# Nanobody variants against a bacterial monooxygenase

The target was a bacterial monooxygenase, and the binder was a 125-residue nanobody.

Target sequence: MTEGPTLLIFDFPARPPGGPEQVAALRALAKDIAAEPGLLWKIWTESAEEKRAGGVYLFRSRAAAEAYHARHAARLAKAGITEIEATYRDVNETLSRVTRAPLG

Starting nanobody: AVQLQASGGGFVQPGGSLRLSCAASGFTDSIVATGWFRQAPGKEREFVSAISMLYGMPYYADSVKGRFTISRDNSKNTVYLQMNSLRAEDTATYYCAALSDYEGSLYDPNDYNYWGQGTQVTVSS

Here is the predicted structure of the unmutated complex.
Amino acid sequence: MTEGPTLLIFDFPARPPGGPEQVAALRALAKDIAAEPGLLWKIWTESAEEKRAGGVYLFRSRAAAEAYHARHAARLAKAGITEIEATYRDVNETLSRVTRAPLG
Amino acid sequence: AVQLQASGGGFVQPGGSLRLSCAASGFTDSIVATGWFRQAPGKEREFVSAISMLYGMPYYADSVKGRFTISRDNSKNTVYLQMNSLRAEDTATYYCAALSDYEGSLYDPNDYNYWGQGTQVTVSS
Repeated sequence: MTEGPTLLIFDFPARPPGGPEQVAALRALAKDIAAEPGLLWKIWTESAEEKRAGGVYLFRSRAAAEAYHARHAARLAKAGITEIEATYRDVNETLSRVTRAPLG
Repeated sequence: AVQLQASGGGFVQPGGSLRLSCAASGFTDSIVATGWFRQAPGKEREFVSAISMLYGMPYYADSVKGRFTISRDNSKNTVYLQMNSLRAEDTATYYCAALSDYEGSLYDPNDYNYWGQGTQVTVSS
């Protein structure tokens, strides 16, 4: 198993409505994601123009990212979202710290 | 708690149109999706359409796709179901429901936490 930090990028079709009501509806989910084992942080991403939503996640390990990937994809499928693009990247820790990446 | 009020049902001839409304009140910040379900006599409640507050996507049962349109008016906490090209098999009591659990399925009526009273839609010549 890979022991180093892993970046997971989700991207999927959505029509994010934006605004405080969307944030309120997503707050409970965001709190659940914040408690995900091995997650260091998530940047929530969206594009109304391209009709996409997703996230960029930093996990302590590949195994943690893979466990989350399975759980979140199942949750998204229940919400009707099945066309998820998921990308995994290893992190160059030395260079990332030079540019002040929050690696924990 | 969330309270839902469905309205807009009625009698219409085949090929006609109706617009149903689902007004939400109370603690509406907890709503992650609003759905429409229908039940004909002797049948189980079935999924018609839903709109997600999380991702803004509309969803439709295959039997209504292309004929029904779900939309939301954020300023009034109201979800609409525009029903066009109505058929006899669309006759049912229509219920709106709110899903407040982000782990819940949009398609499963048992996962919806709050239910409005039904509004009758009758399509007959």

The site comprised target helices around Glu21–Asp32 and Arg71–Ala79, loops carrying Arg15 and Gly80, and strand residues including Phe12 and Glu46. Numbering runs sequentially along each chain and follows no antibody scheme. All structures and binding outcomes were computed, not measured. Each variant was compared with its parent, the best design at that point.

## 1. L106I

The L106I form of the binder was predicted to grip the target more tightly, and it became the parent. In CDR3, leucine and isoleucine both formed a backbone hydrogen bond with target Lys78 and rested against Ala79. The β-branched side chain may have steadied the loop, but the unchanged contacts did not explain the gain.

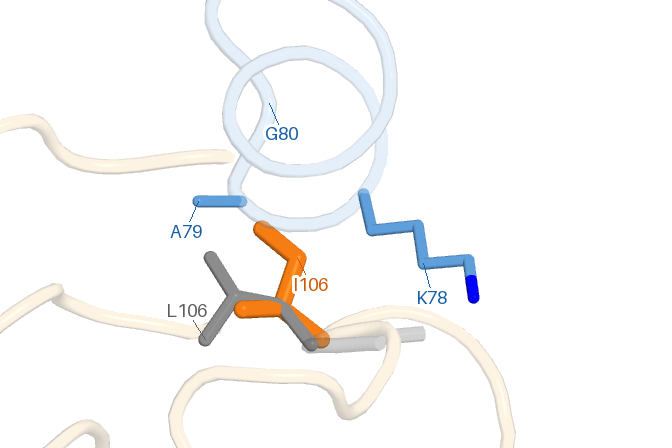
L106I is shown with the old side chain in gray, the new one in orange, and target Lys78, Ala79 and Gly80 in blue. In every panel, a dashed line is a polar contact in that particular model; a bond that most other predictions lack is treated as absent in the text.

## 2. L54A

Predicted binding after L54A was far worse than the parent's. Leu54 in CDR2 had lain against target Ala25 and Leu26, with a backbone hydrogen bond to Gln22. The alanine variant could not be placed reliably, perhaps because a methyl group was too small to cover this nonpolar patch. Leucine stayed.

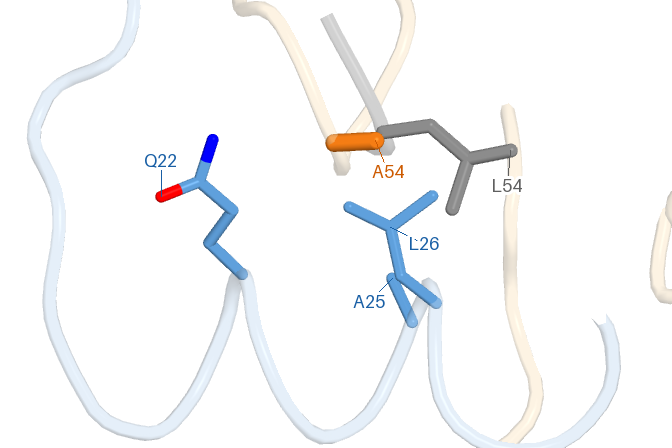
L54A is shown with target Gln22, Ala25 and Leu26.

## 3. I31L/M53L/Y59Q

The modelled complex bearing I31L/M53L/Y59Q was likely far tighter than the parent's, and all three mutations were carried forward. CDR1 residue 31 only grazed target Ala25, before and after. In CDR2, Met53 had merely brushed target Pro17 and Gln22, whereas Leu53 met Ala25 and made a backbone hydrogen bond to Gln22. The hydrogen bond from binder residue 59 moved from the backbone of target Ala79 to that of Gly80.

Binder Ile51 and Ser52 also engaged target Arg15, although some packing was lost elsewhere. This variant alone could not show which mutation mattered.

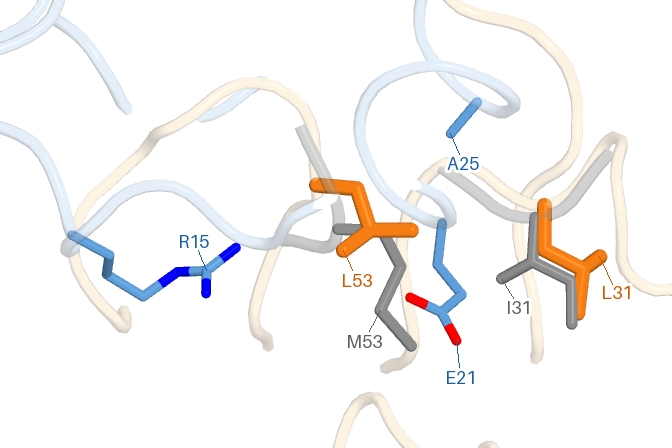
M53L and I31L are shown with target Arg15, Glu21 and Ala25.

## 4. V32F

The V32F form was predicted to hold the target less tightly and was dropped. Val32 in CDR1 had sat against target Ala25, while phenylalanine found no stable partner. Hydrogen bonds from binder Ser52 to target Arg15 and from binder Tyr55 to target Glu46 also disappeared, suggesting that the bulky ring disturbed the seating of CDR2.

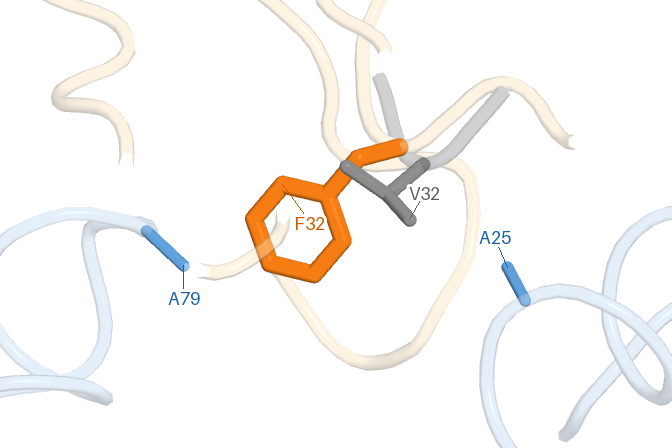
V32F is shown with target Ala25 and Ala79.

## 5. L53M

Computed binding after L53M was better than the parent's, making this the new parent. The restored CDR2 methionine kept leucine's contact with target Ala25 and its backbone hydrogen bond to Gln22, and added packing against Glu21 and Gln22. Its longer, flexible chain probably followed the helix more closely. The gain in variant 3 therefore seemed to owe more to the other mutations than to M53L.

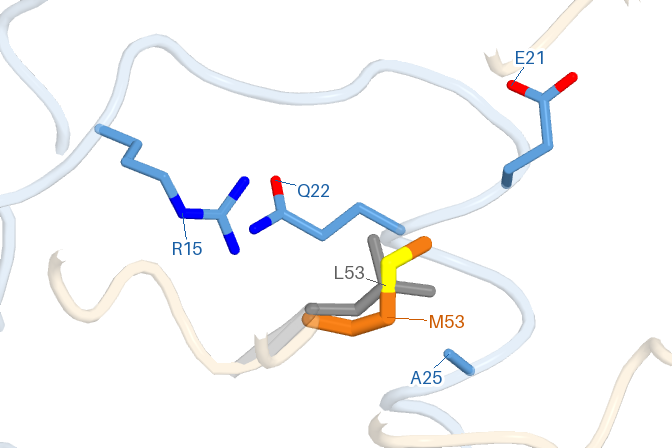
L53M is shown with target Arg15, Glu21, Gln22 and Ala25.

## 6. Q59Y/Y102P/Y107F

The complex bearing Q59Y/Y102P/Y107F was expected to be far looser, so the parent stood. Binder Gln59 in CDR2 and Tyr107 in CDR3 had both contacted target Gly80, while CDR3 Tyr102 had covered target Ala28, Leu29 and Asp32. No dependable arrangement emerged for the variant, and the loss could not be assigned to any one mutation.

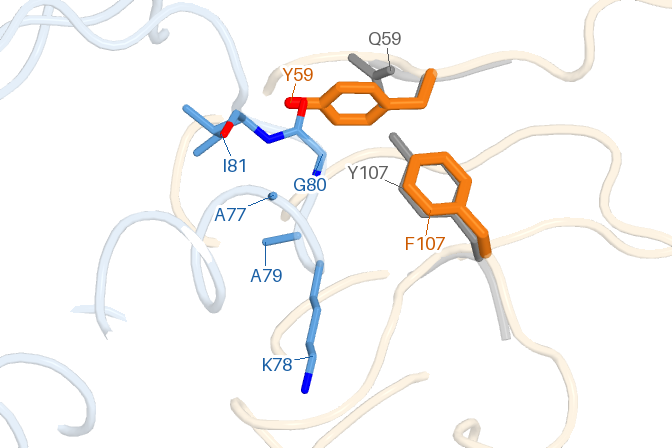
Q59Y and Y107F are shown with target Ala77 through Ile81.

## 7. D29S/G56L/Y102S

The D29S/G56L/Y102S form had a far weaker predicted grip and was set aside. CDR1 residue 29 lost its marginal contact with target Ala24 and Ala25. CDR2 residue 56 traded a backbone hydrogen bond to target Arg15 for contact with Gln22, and binder Ile51 and Ser52 also left that arginine. In CDR3, Ser102 kept none of tyrosine's packing. Disruption of CDR2, CDR3 or both could have been responsible.

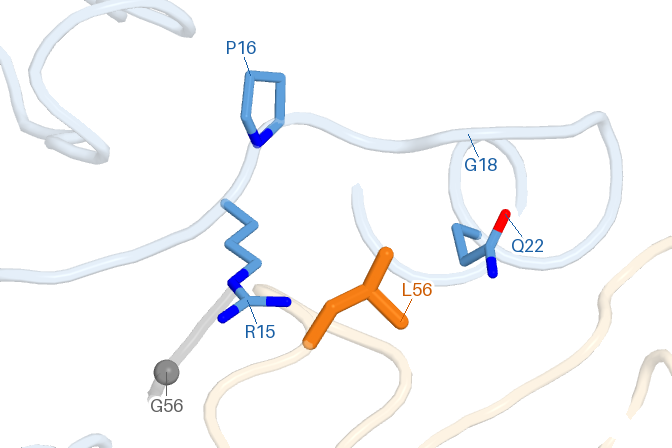
G56L is shown with target Arg15, Pro16, Gly18 and Gln22, with the old binder laid onto the new pose.

## 8. Y102P

Modelled binding after Y102P was far worse than the parent's, and tyrosine was retained. Proline gave up the CDR3 contacts with target Ala28, Leu29 and Asp32 and only skimmed Arg75. Binder Tyr55 also lost target Glu46. Proline probably lacked the reach to cover the helix, and it may have bent the loop as well.

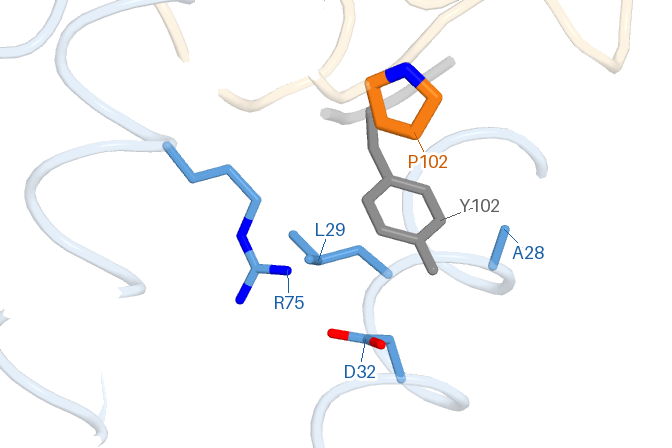
Y102P is shown with target Ala28, Leu29, Asp32 and Arg75.

## 9. Y102R

The complex bearing Y102R was predicted to be much looser, and the mutation was rejected. Arginine still touched target Ala28 and formed a salt bridge with Asp32, but it lost Leu29. Binder Ile51 and Ser52 again disengaged from target Arg15. A complementary charge apparently could not replace a broad aromatic face on this partly nonpolar surface.

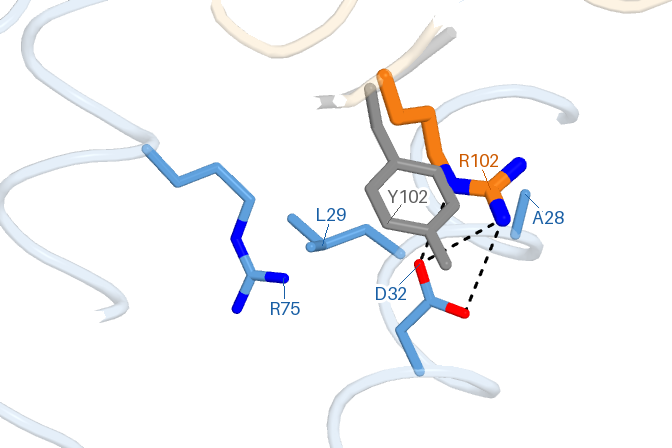
Y102R is shown with target Ala28, Leu29, Asp32 and Arg75.

## 10. E103W

The E103W form was computed to grip far less tightly, so glutamate stayed. Glu103 in CDR3 had formed a salt bridge with target Arg75, despite lying near the like charge of Asp32. Tryptophan leaned on target Arg71 and Arg75 and made a backbone hydrogen bond to Lys78. The salt bridge seemed to be worth more than these new contacts and the relief of repulsion combined.

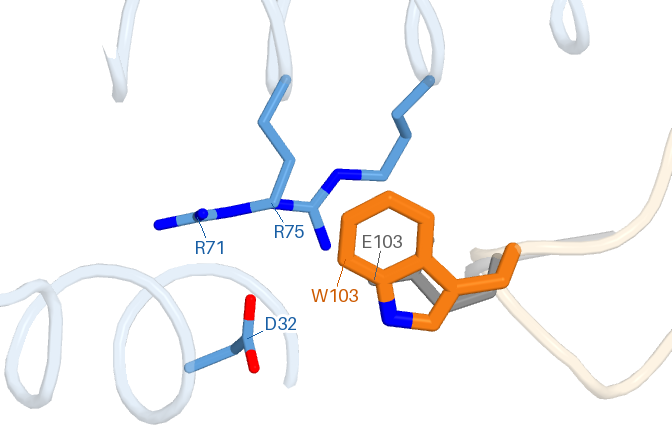
E103W is shown with target Asp32, Arg71 and Arg75.

## 11. Y55F

Predicted binding after Y55F was worse than that of the parent, which was kept. Both CDR2 rings contacted target Gln22, Leu26 and Ala53, and the backbone hydrogen bond with target Arg15 survived. Phenylalanine gained target Phe12 and Trp44 but lost the packing and hydrogen bond with Glu46. The extra aromatic contact apparently did not repay the missing hydroxyl.

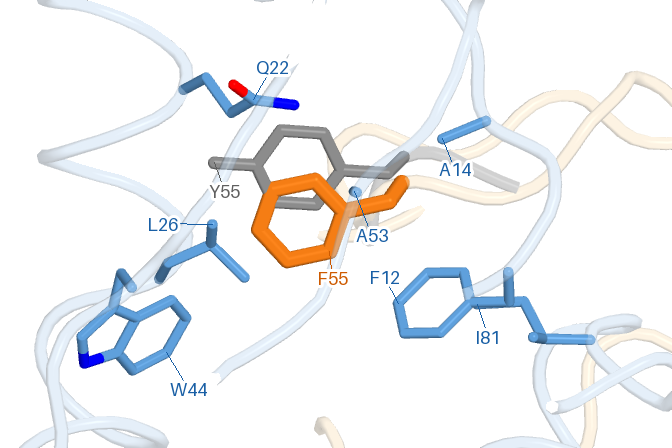
Y55F is shown with target Phe12, Gln22, Leu26, Trp44 and Ala53.

## 12. L31I/S52R/Y102I

The modelled complex bearing L31I/S52R/Y102I was likely far looser, and none of the mutations was kept. In the parent, Leu31 had grazed target Ala25, Ser52 had made a backbone hydrogen bond to target Arg15, and Tyr102 had covered the helix around target Leu29. The variant had no trustworthy placement. Crowding in CDR2 and loss of the CDR3 ring were plausible causes, but they could not be separated.

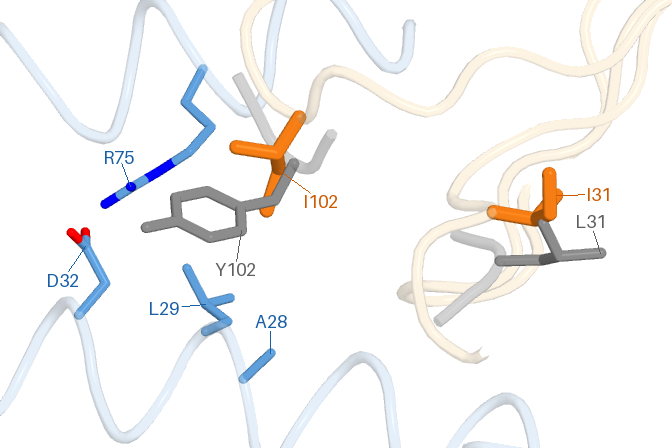
Y102I and L31I are shown with target Ala28, Leu29, Asp32 and Arg75.

## 13. Y55H

The Y55H form was predicted to grip about as tightly as the parent, which remained in place. Histidine kept the backbone hydrogen bond with target Arg15 but left Glu46, settling among Phe12, Ala14, Ala79 and Ile81 and hydrogen bonding to the Ala79 backbone. Binder Asp29 and Met57 gained contacts, while Ile51, Ser52 and Met53 lost some. Together with Y55F, this suggested that the position suited a ring able to make its own hydrogen bond.

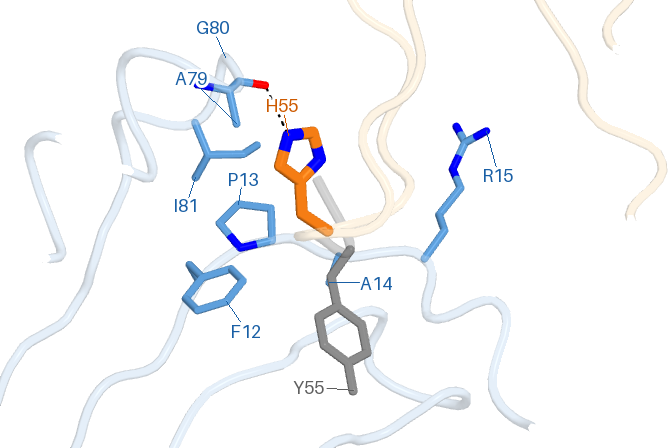
Y55H is shown with target Phe12 through Arg15 and Ala79 through Ile81.

## 14. Q59Y

Computed binding after Q59Y was far worse than the parent's, so glutamine stayed. Tyrosine still touched target Gly80, but the hydrogen bond shifted from that residue's backbone to Ala79. Binder Ile51 and Ser52 lost target Arg15, reversing changes seen in variant 3. The slimmer glutamine probably let CDR2 settle against both target loops, making Y59Q a likely contributor to that earlier gain.

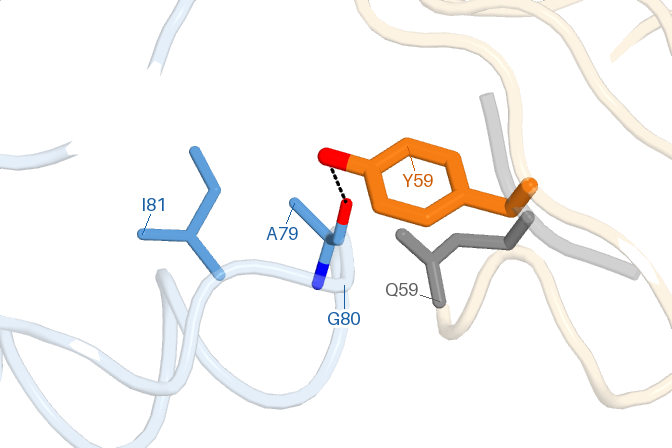
Q59Y is shown with target Ala79, Gly80 and Ile81.

## 15. S52F

The complex bearing S52F was expected to be much looser, and serine was retained. Ser52 in CDR2 had made a backbone hydrogen bond to target Arg15, whereas the phenylalanine variant yielded no convincing binding geometry. Such a close approach probably left little room for a large side chain, consistent with the variant containing S52R.

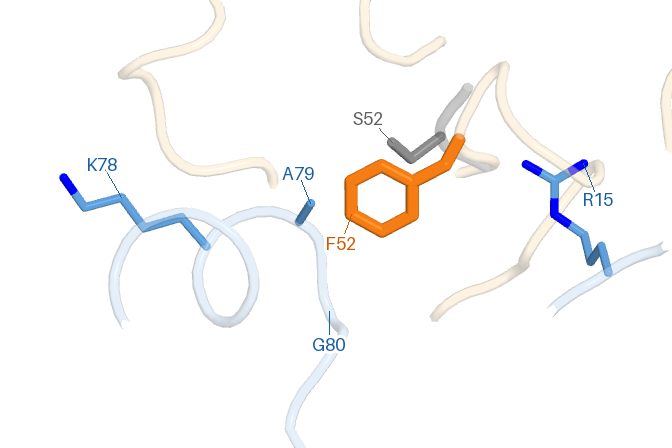
S52F is shown with target Arg15, Lys78, Ala79 and Gly80, with the variant laid onto the earlier design's pose.

## 16. Y107E

The Y107E form was predicted to hold the target far less tightly and was not adopted. Tyr107 in CDR3 had rested on target Gly80, while glutamate made no lasting contact. Glycine leaves its backbone exposed, which probably suited a flat ring better than a flexible, strongly hydrated acid.

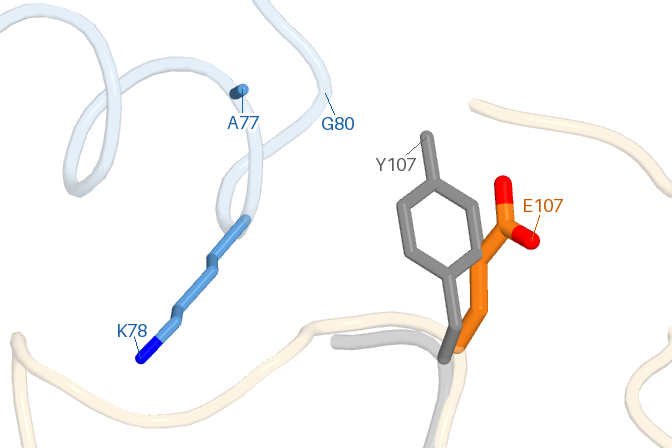
Y107E is shown with target Ala77, Lys78 and Gly80.

## The resulting design and the target's preferences

The best design was variant 5, which carried I31L/Y59Q/L106I relative to the start and was predicted to bind far better, with a confidently modelled interface.

Final sequence: AVQLQASGGGFVQPGGSLRLSCAASGFTDSLVATGWFRQAPGKEREFVSAISMLYGMPQYADSVKGRFTISRDNSKNTVYLQMNSLRAEDTATYYCAALSDYEGSIYDPNDYNYWGQGTQVTVSS

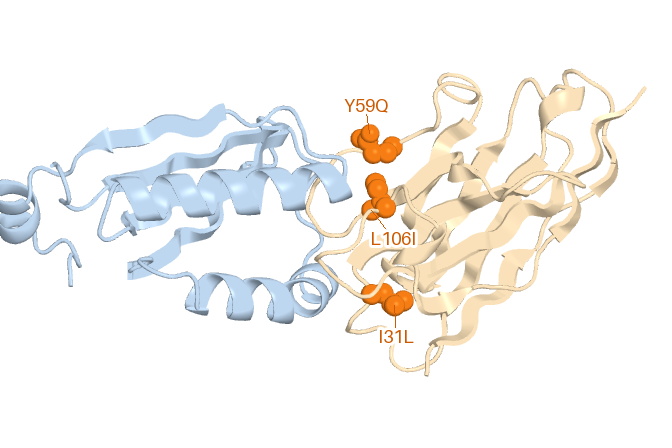
The whole final complex is shown with the target in pale blue, the binder in pale orange, and side chains that differ from the start as orange spheres.

The predictions favored an interface carried by CDR2 and CDR3. In CDR2, they preferred a small Ser52 beside target Arg15, flexible Met53 and hydrophobic Leu54 along the target's Glu21–Leu26 stretch, and Gln59 hydrogen bonded to target Gly80. Binder position 55 did best with a polar ring, either tyrosine or histidine. In CDR3, they favored aromatic Tyr102 over target Ala28 and Leu29, acidic Glu103 facing target Arg75, β-branched Ile106 against target Ala79, and Tyr107 on target Gly80.

On the binder, the predictions argued against bulk at 32 or 52, truncation at 54, phenylalanine at 55, tyrosine at 59, and giving up the acid at 103 or the rings at 102 and 107. Binder Gly56 was never changed alone, so keeping it was only a precaution. New contacts were no guarantee of better predicted binding when they came at the cost of existing ones.